# Side-chain replacements in a nanobody against a BolA family transcriptional regulator

The nanobody in this study covered a surface of a BolA family transcriptional regulator where a helical stretch lay beside a β-strand. The helical part displayed tyrosines, aliphatic side chains and a proline, with basic residues toward either end, while the strand offered backbone groups for hydrogen bonding.

Target sequence: MPVSSADIEAALREALAPQTLEVRDDSHLHAGHAGAREGRHFHVLVVSDRFNQLSRLKRHRLVYDALYLLIPRGIHALAIDARAPGD

Starting nanobody sequence: EVQLLESGGGEVQPGGSLRLSCAASGFTVSDYPMSWYRQAPGKQREWVSVIGPDGARAYAESVKGRFTISRDNAKNTLYLQMSSLRAEDTAVYYCVRHTHKITGDVVRVSDYWGQGTLVTVKP

A model of the two together, with the target as the first chain:
């Protein structure tokens, strides 16, 4: 079963308890080739206290770690906007 | 040099069991998420199972309760224990190391694939 925005939302809510979460499927913006060869592209906006005092790289790491069980199911790329509440 | 060498495929009767192995070299299996995928004749490649560095595991719905992913860190080897095999499990099975690259705000998948091992479940 292909990965969905809802799957990603559920995993991010469980792992990061976000105050704000938006997941957008951007796969249509990257479908210029033979279609399904690259997999799915997603954009995530996530605001969480878990990002307080973390660098951008460490924030991306937390998002990736929350999703690593889903990534093999067809996620090719993630554009990540990770914020702490006071950002 | 990253290498992934699958073995353990073969013919089996319905209801039978097989254990697939993936010997890894050039990296440590416990440092990366590792998966099994499969491709049946005439079908698209599908994900089967993943094990993460922390040992968390996930399975495709079609194999839950029948397949178990594991690894042996001392042997640097990934396994797929398959039981209660069915005709629809017939496929070439691939070992995959999941890698990613970060460019700006984008995390992009950059996987390494083995050559595959054939599993045939007789009708």
């Amino acid at each position: 079963m292909p990965v969905s925005s809802a799957d990603i939302e559920a995993a991010l809510r469980e792992a990061l308890a976000p105050q704000t979460l938006e997941v957008r499927d951007d796969s249509h913006l990257h479908a210029g080739h033979a279609g399904a060869r690259e997999g799915r592209h997603f954009h995530v906006l996530v605001v969480s206290d878990r990002f307080n005092q973390l660098s951008r790289l460490k924030r991306h790491r937390l998002v990736y770690d929350a999703l690593y069980l889903l990534i093999p199911r067809g996620i090719h790329a993630l554009a990540i906007d990770a914020r702490a509440p006071g950002d | 040099e990253v290498q992934l060498l699958e073995s353990g495929g073969g013919e089996v009767q319905p209801g039978g069991s097989l254990r697939l192995s993936c010997a890894a070299s050039g990296f440590t299996v416990s440092d990366y998420p590792m998966s099994w995928y499969r491709q049946a004749p005439g079908k698209q490649r599908e994900w089967v199972s993943v094990i993460g560095p922390d040992g968390a595991r996930a399975y495709a719905e079609s194999v839950k309760g029948r397949f178990t992913i594991s690894r042996d860190n001392a042997k640097n080897t990934l396994y797929l224990q398959m039981s209660s095999l069915r005709a629809e499990d017939t496929a070439v099975y691939y070992c995959v190391r999941h890698t990613h690259k970060i460019t700006g705000d984008v995390v992009r998948v950059s996987d390494y694939w083995g050559q595959g091992t054939l599993v045939t479940v007789k009708p």

All structures and effects were computed, by comparing predicted interfaces, and none was measured. Residues are numbered sequentially along each chain, without an antibody numbering scheme.

In the starting model, the binder's CDR3 ran along the target strand, pairing the backbones of D105, V107 and V109 with those of target I80, L78 and H76. Binder D105 also formed a salt bridge with target R56. Binder Y37, W47, V50 and H98 surrounded target P72, and binder P33, P53 and D54 met target Y68. Each trial was built on and compared with the current lead, initially this design.

1. With D105L/R108Q in CDR3, predicted binding was weaker. Leucine could not keep the aspartate's salt bridge to target R56, and glutamine replaced an arginine that had rested against target H76 and A77. The variant could not be placed reliably, and the cost could not be divided between the replacements.

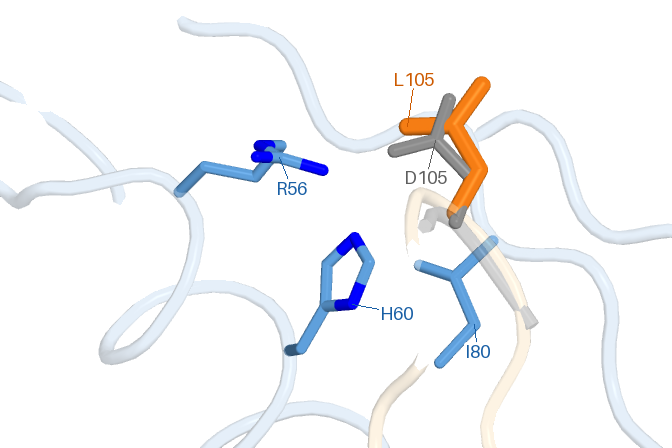
D105L beside target R56, H60 and I80, with the old side chain gray, the new one orange and target residues blue, as in all close-ups. The close-ups each come from a single predicted structure, whose polar contacts are dashed; the description keeps to bonds found in a majority of the models.

2. H100R in CDR3 was predicted to be harmless but brought no gain. Arginine lay against target Y64 as histidine had, while bringing its positive charge near target R61. The preserved tyrosine contact may explain the tolerance, and the current lead kept H100.

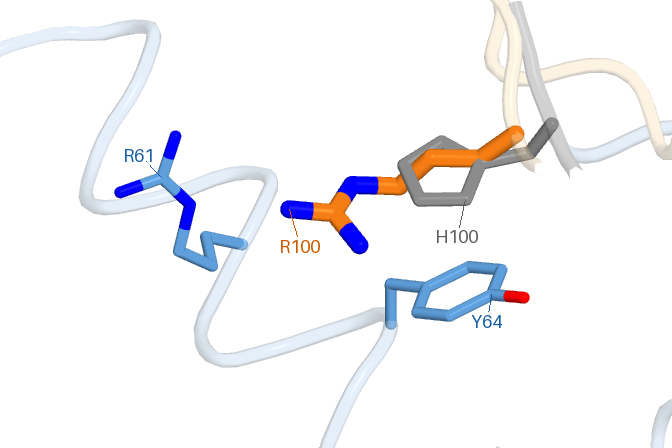
H100R with target R61 and Y64.

3. H98L in CDR3 was predicted to diminish binding. The histidine ring had touched target P72, and the leucine variant gave no dependable arrangement to inspect. Flat rings often stack well on proline, so a branched aliphatic side chain may have been a poorer partner.

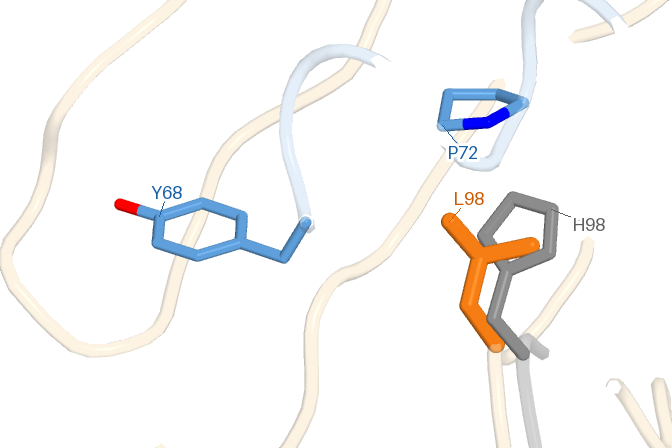
H98L near target Y68 and P72.

4. S35Y/R57L, in CDR1 and CDR2, left predicted binding about the same and was not retained. Serine had only grazed target P72, whereas tyrosine pressed against it and hydrogen-bonded to the backbone of target Y68. However, binder Y37 lost its hydrogen bond to the P72 backbone, among other shifts, so gains and losses may have cancelled. Binder position 57 had little contact in either form.

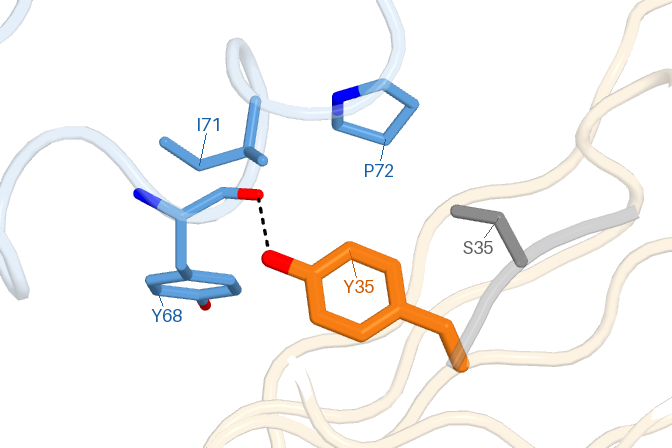
S35Y with target Y68, I71 and P72.

5. The pair A58I/R108N, in CDR2 and CDR3, was predicted to be harmful. Binder A58 had scarcely reached target L69, while R108 had lain over target H76 and A77. No trustworthy complex emerged. As in trial 1, losing the long arginine may have mattered, but neither trial isolated it.

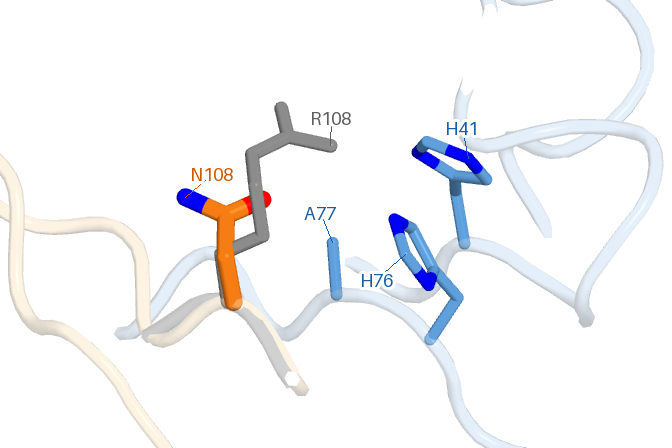
R108N near target H41, H76 and A77.

6. D105Y alone made predicted binding weaker. It removed the carboxylate that had paired with target R56 and put a large ring beside the backbone hydrogen bond to target I80. The variant's placement was uncertain, but tyrosine may have been too long to offer R56 a substitute polar contact.

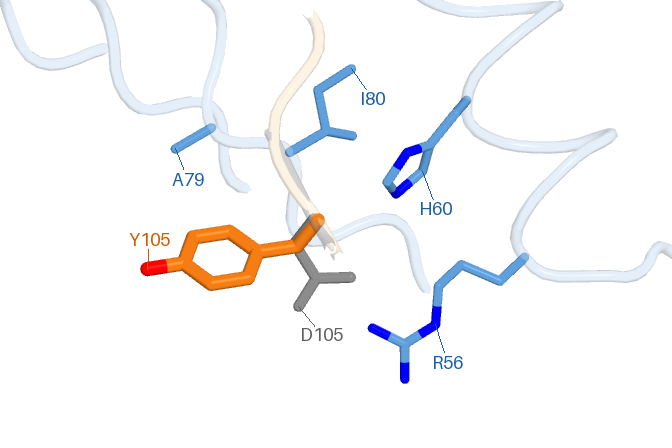
D105Y with target R56, H60, A79 and I80.

7. S35H in CDR1 was predicted to diminish binding. Serine had made only marginal contact with target P72, and the histidine variant had no reliable binding geometry. Since the larger tyrosine was tolerated in trial 4, size alone was an unlikely cause, and the contacts left the result unexplained.

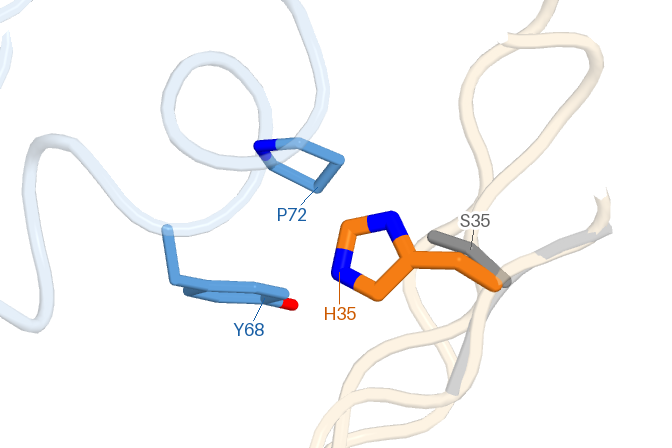
S35H, with the variant laid onto the earlier design's pose, near target Y68 and P72.

8. V107I in CDR3 was predicted to boost binding. Isoleucine kept valine's contacts with target Y64 and I80 and its backbone hydrogen bond to L78, and it also reached target H60. Both residues are β-branched and suit a strand, so the extra carbon probably filled space without disturbing the pairing. This variant became the current lead.

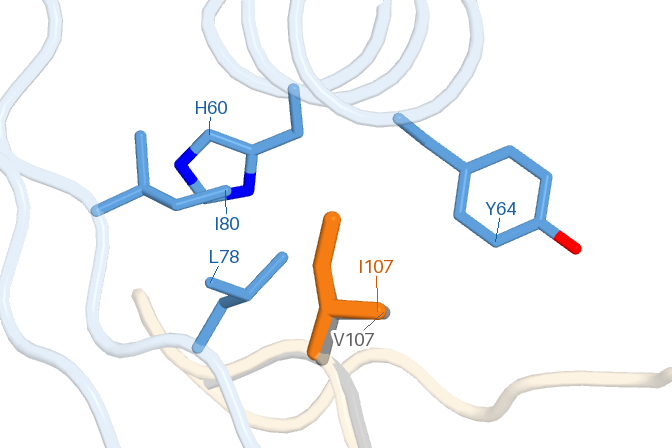
V107I among target H60, Y64, L78 and I80.

9. Predicted binding was weaker with H100M/D105V in CDR3. Methionine preserved the contact with target Y64. Valine kept the backbone hydrogen bond to target I80, but it left target H60 and exchanged the R56 salt bridge for simple packing. Losing that polar interaction was a plausible cause, although H100M may have contributed.

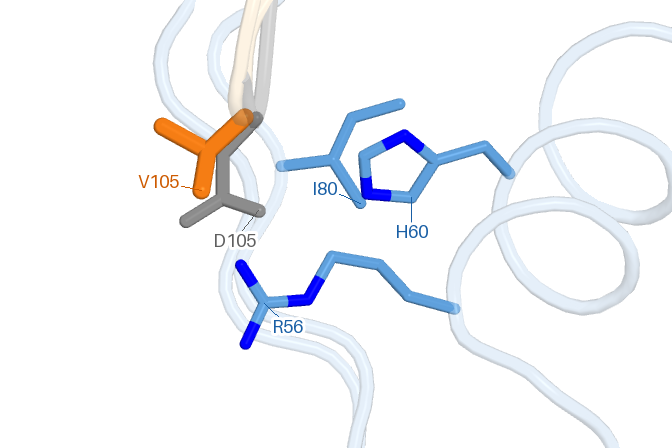
D105V with target R56, H60 and I80.

10. I102R/V109I in CDR3 made predicted binding much stronger. In the current lead, I102 had only brushed target L57 and H60. Arginine lay against both and hydrogen-bonded to H60, despite the like charge of target R56 nearby. Isoleucine at 109 kept its packing and backbone pairing with target H76 and added target I71. Either replacement could have supplied the gain, and both were carried forward.

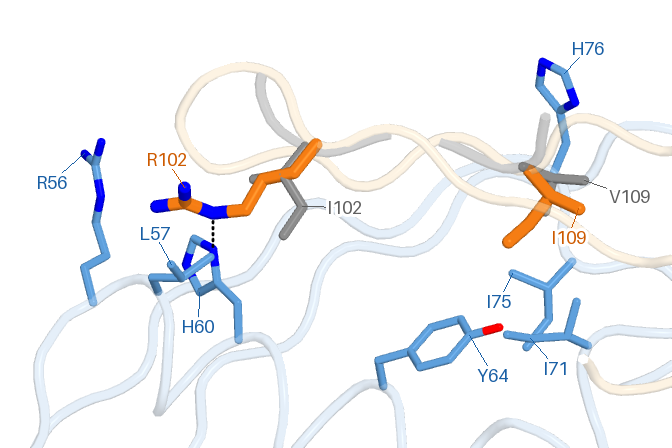
V109I and I102R with target R56, L57, H60, Y64, I71, I75 and H76.

11. G104D in CDR3 made no appreciable difference to predicted binding. Glycine had been at the fringe of target R56 and H60, and aspartate only skimmed H60. The new carboxylate formed no salt bridge with R56, which may be why it added nothing. The current lead kept glycine.

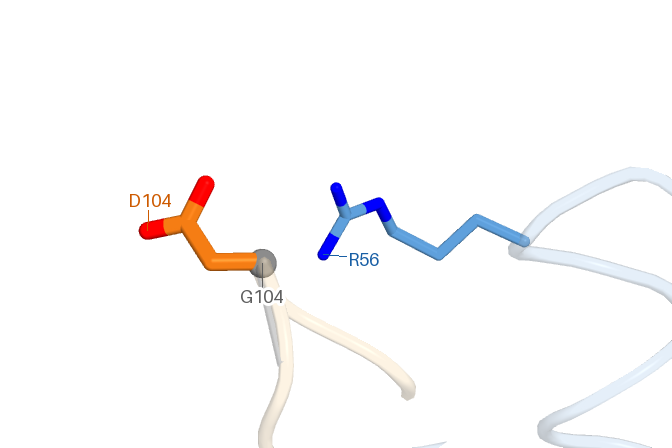
G104D near target R56.

12. G52N in CDR2 was predicted to diminish binding sharply. Asparagine settled against target Y68, which glycine had hardly touched, but binder P33 and P53 lost their contacts with that ring, and binder V50 lost target L69. A side chain here seemed to displace its neighbors from the helix, suggesting that glycine's small size or backbone freedom was needed.

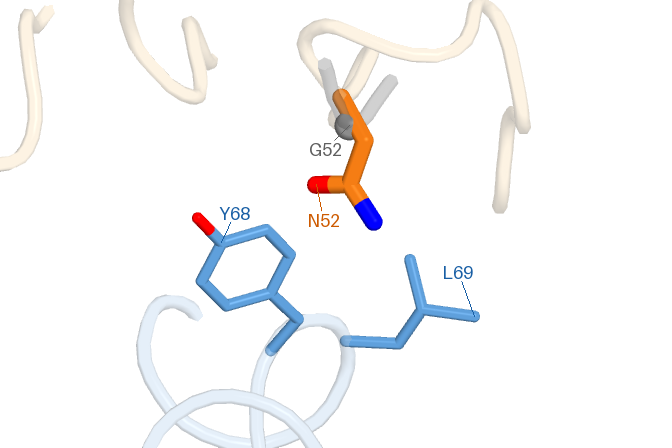
G52N beside target Y68 and L69.

13. P33L in CDR1 was predicted to be helpful. Proline had contacted only target Y68, whereas leucine spanned Y68, I71 and P72. Broader coverage of this hydrophobic patch apparently outweighed the loss of contact between binder P53 and target Y68, and L33 joined the current lead.

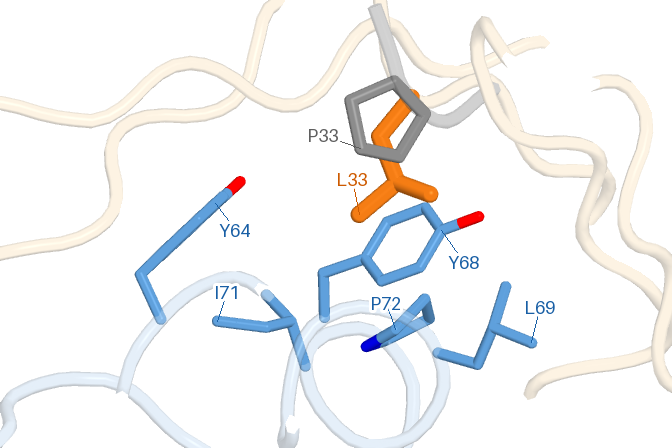
P33L with target Y64, Y68, L69, I71 and P72.

14. With H98F in CDR3, predicted binding was stronger, and the replacement was kept. Phenylalanine held the contact with target P72 and extended to I71, while binder S35 now also rested on P72. Together with the leucine of trial 3, this suggested that the site favored a flat ring and that hydrophobicity alone was insufficient.

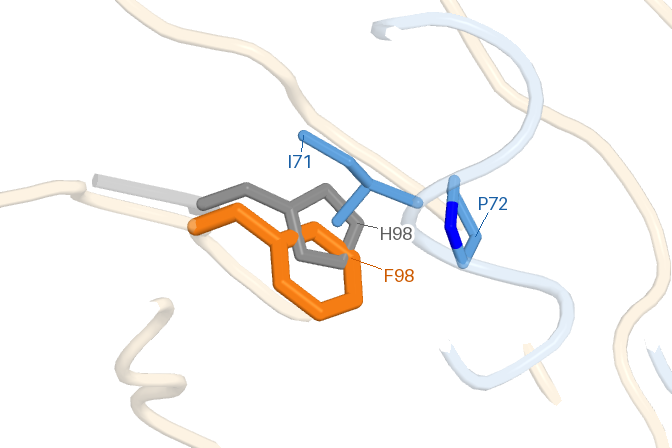
H98F beside target I71 and P72.

15. D105H in CDR3 left predicted binding essentially unchanged, so the current lead kept aspartate. Histidine gave up the salt bridge but lay against target R56 and hydrogen-bonded to it, and the backbone pairing with target I80 persisted. Compared with the leucine, tyrosine and valine variants, this implied that a compact polar partner for R56 could suffice without a negative charge, at least in this background.

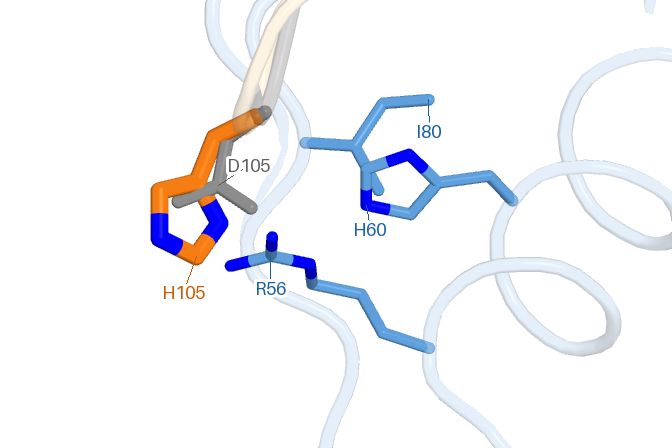
D105H with target R56, H60 and I80.

16. F98V/H100Y in CDR3 was predicted to be very harmful. Valine made a hydrogen bond to target Y64 through its backbone but lost the packing on target I71 and P72, and binder S35 and Y37 also lost their packing on P72. Tyrosine at 100 touched target R61 and Y64 but lacked the hydrogen bond that H100 had by then formed with Y64. The loosening around P72 was consistent with a need for a ring at 98, though the two effects were not separated.

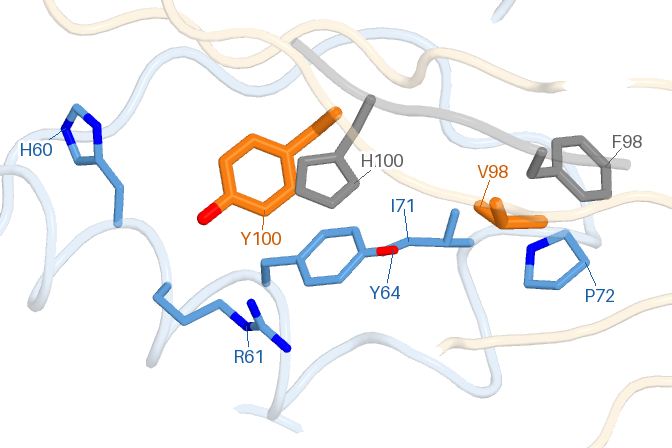
H100Y and F98V with target H60, R61, Y64, I71 and P72.

17. R102I/I109F in CDR3 gave weaker predicted binding. Back as isoleucine, residue 102 lost its hydrogen bond to target H60 and most of its contact with L57 and H60. Phenylalanine at 109 added target Y64, I75 and L78 to the existing contacts, but binder H100 lost its hydrogen bond to Y64 and binder I107 no longer touched that ring. The missing arginine, crowding around Y64, or both may have been responsible.

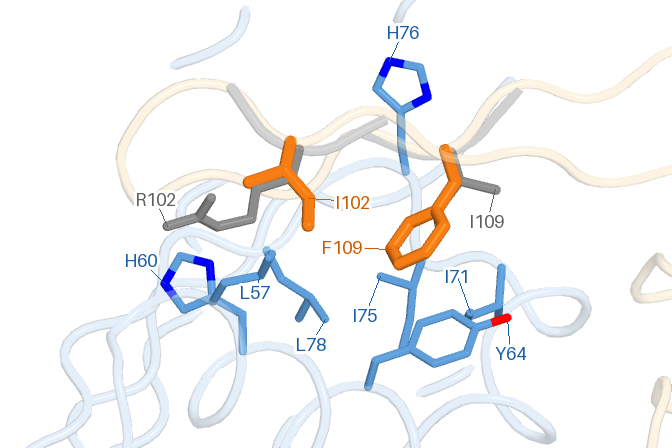
I109F and R102I with target L57, H60, Y64, I71, I75, H76 and L78.

The best design overall was the lead from trial 14. It carried P33L/H98F/I102R/V107I/V109I, and its predicted binding was much stronger than that of the start, with a confidently modelled interface.

Final nanobody sequence: EVQLLESGGGEVQPGGSLRLSCAASGFTVSDYLMSWYRQAPGKQREWVSVIGPDGARAYAESVKGRFTISRDNAKNTLYLQMSSLRAEDTAVYYCVRFTHKRTGDVIRISDYWGQGTLVTVKP

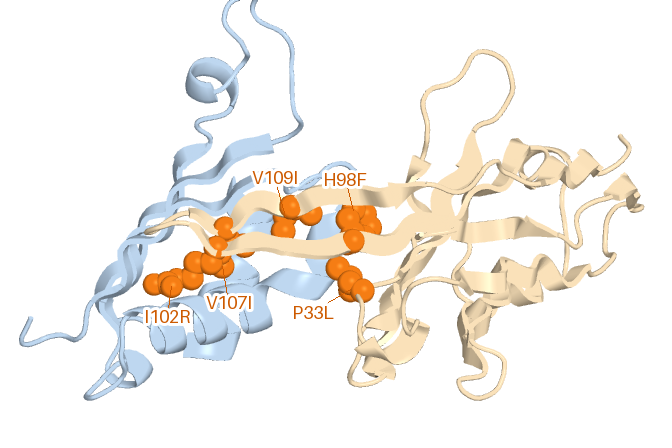
The whole final complex, with the target pale blue, the binder pale orange and side chains that differ from the start as orange spheres.

For this target, the predictions favored a CDR3 that paired with the exposed strand through the backbones of binder positions 105, 107 and 109. Isoleucine suited 107, and isoleucine at 109 was favored together with arginine at 102, which reached target L57 and H60. Position 105 did best with a compact polar partner for target R56, either aspartate or histidine. On the patch formed by target Y68, I71 and P72, the predictions favored leucine at binder 33 and phenylalanine at 98, alongside framework Y37 and W47.

They disfavored aliphatic residues at binder 98, tyrosine at 105, histidine at 35 and, especially, asparagine in place of G52. Aliphatic residues at 105, loss of R108 and phenylalanine at 109 were also suspect, although each appeared only in paired replacements. In general, added bulk was predicted to help where it extended the packing and left the neighboring contacts with target Y64, Y68 and P72 largely intact.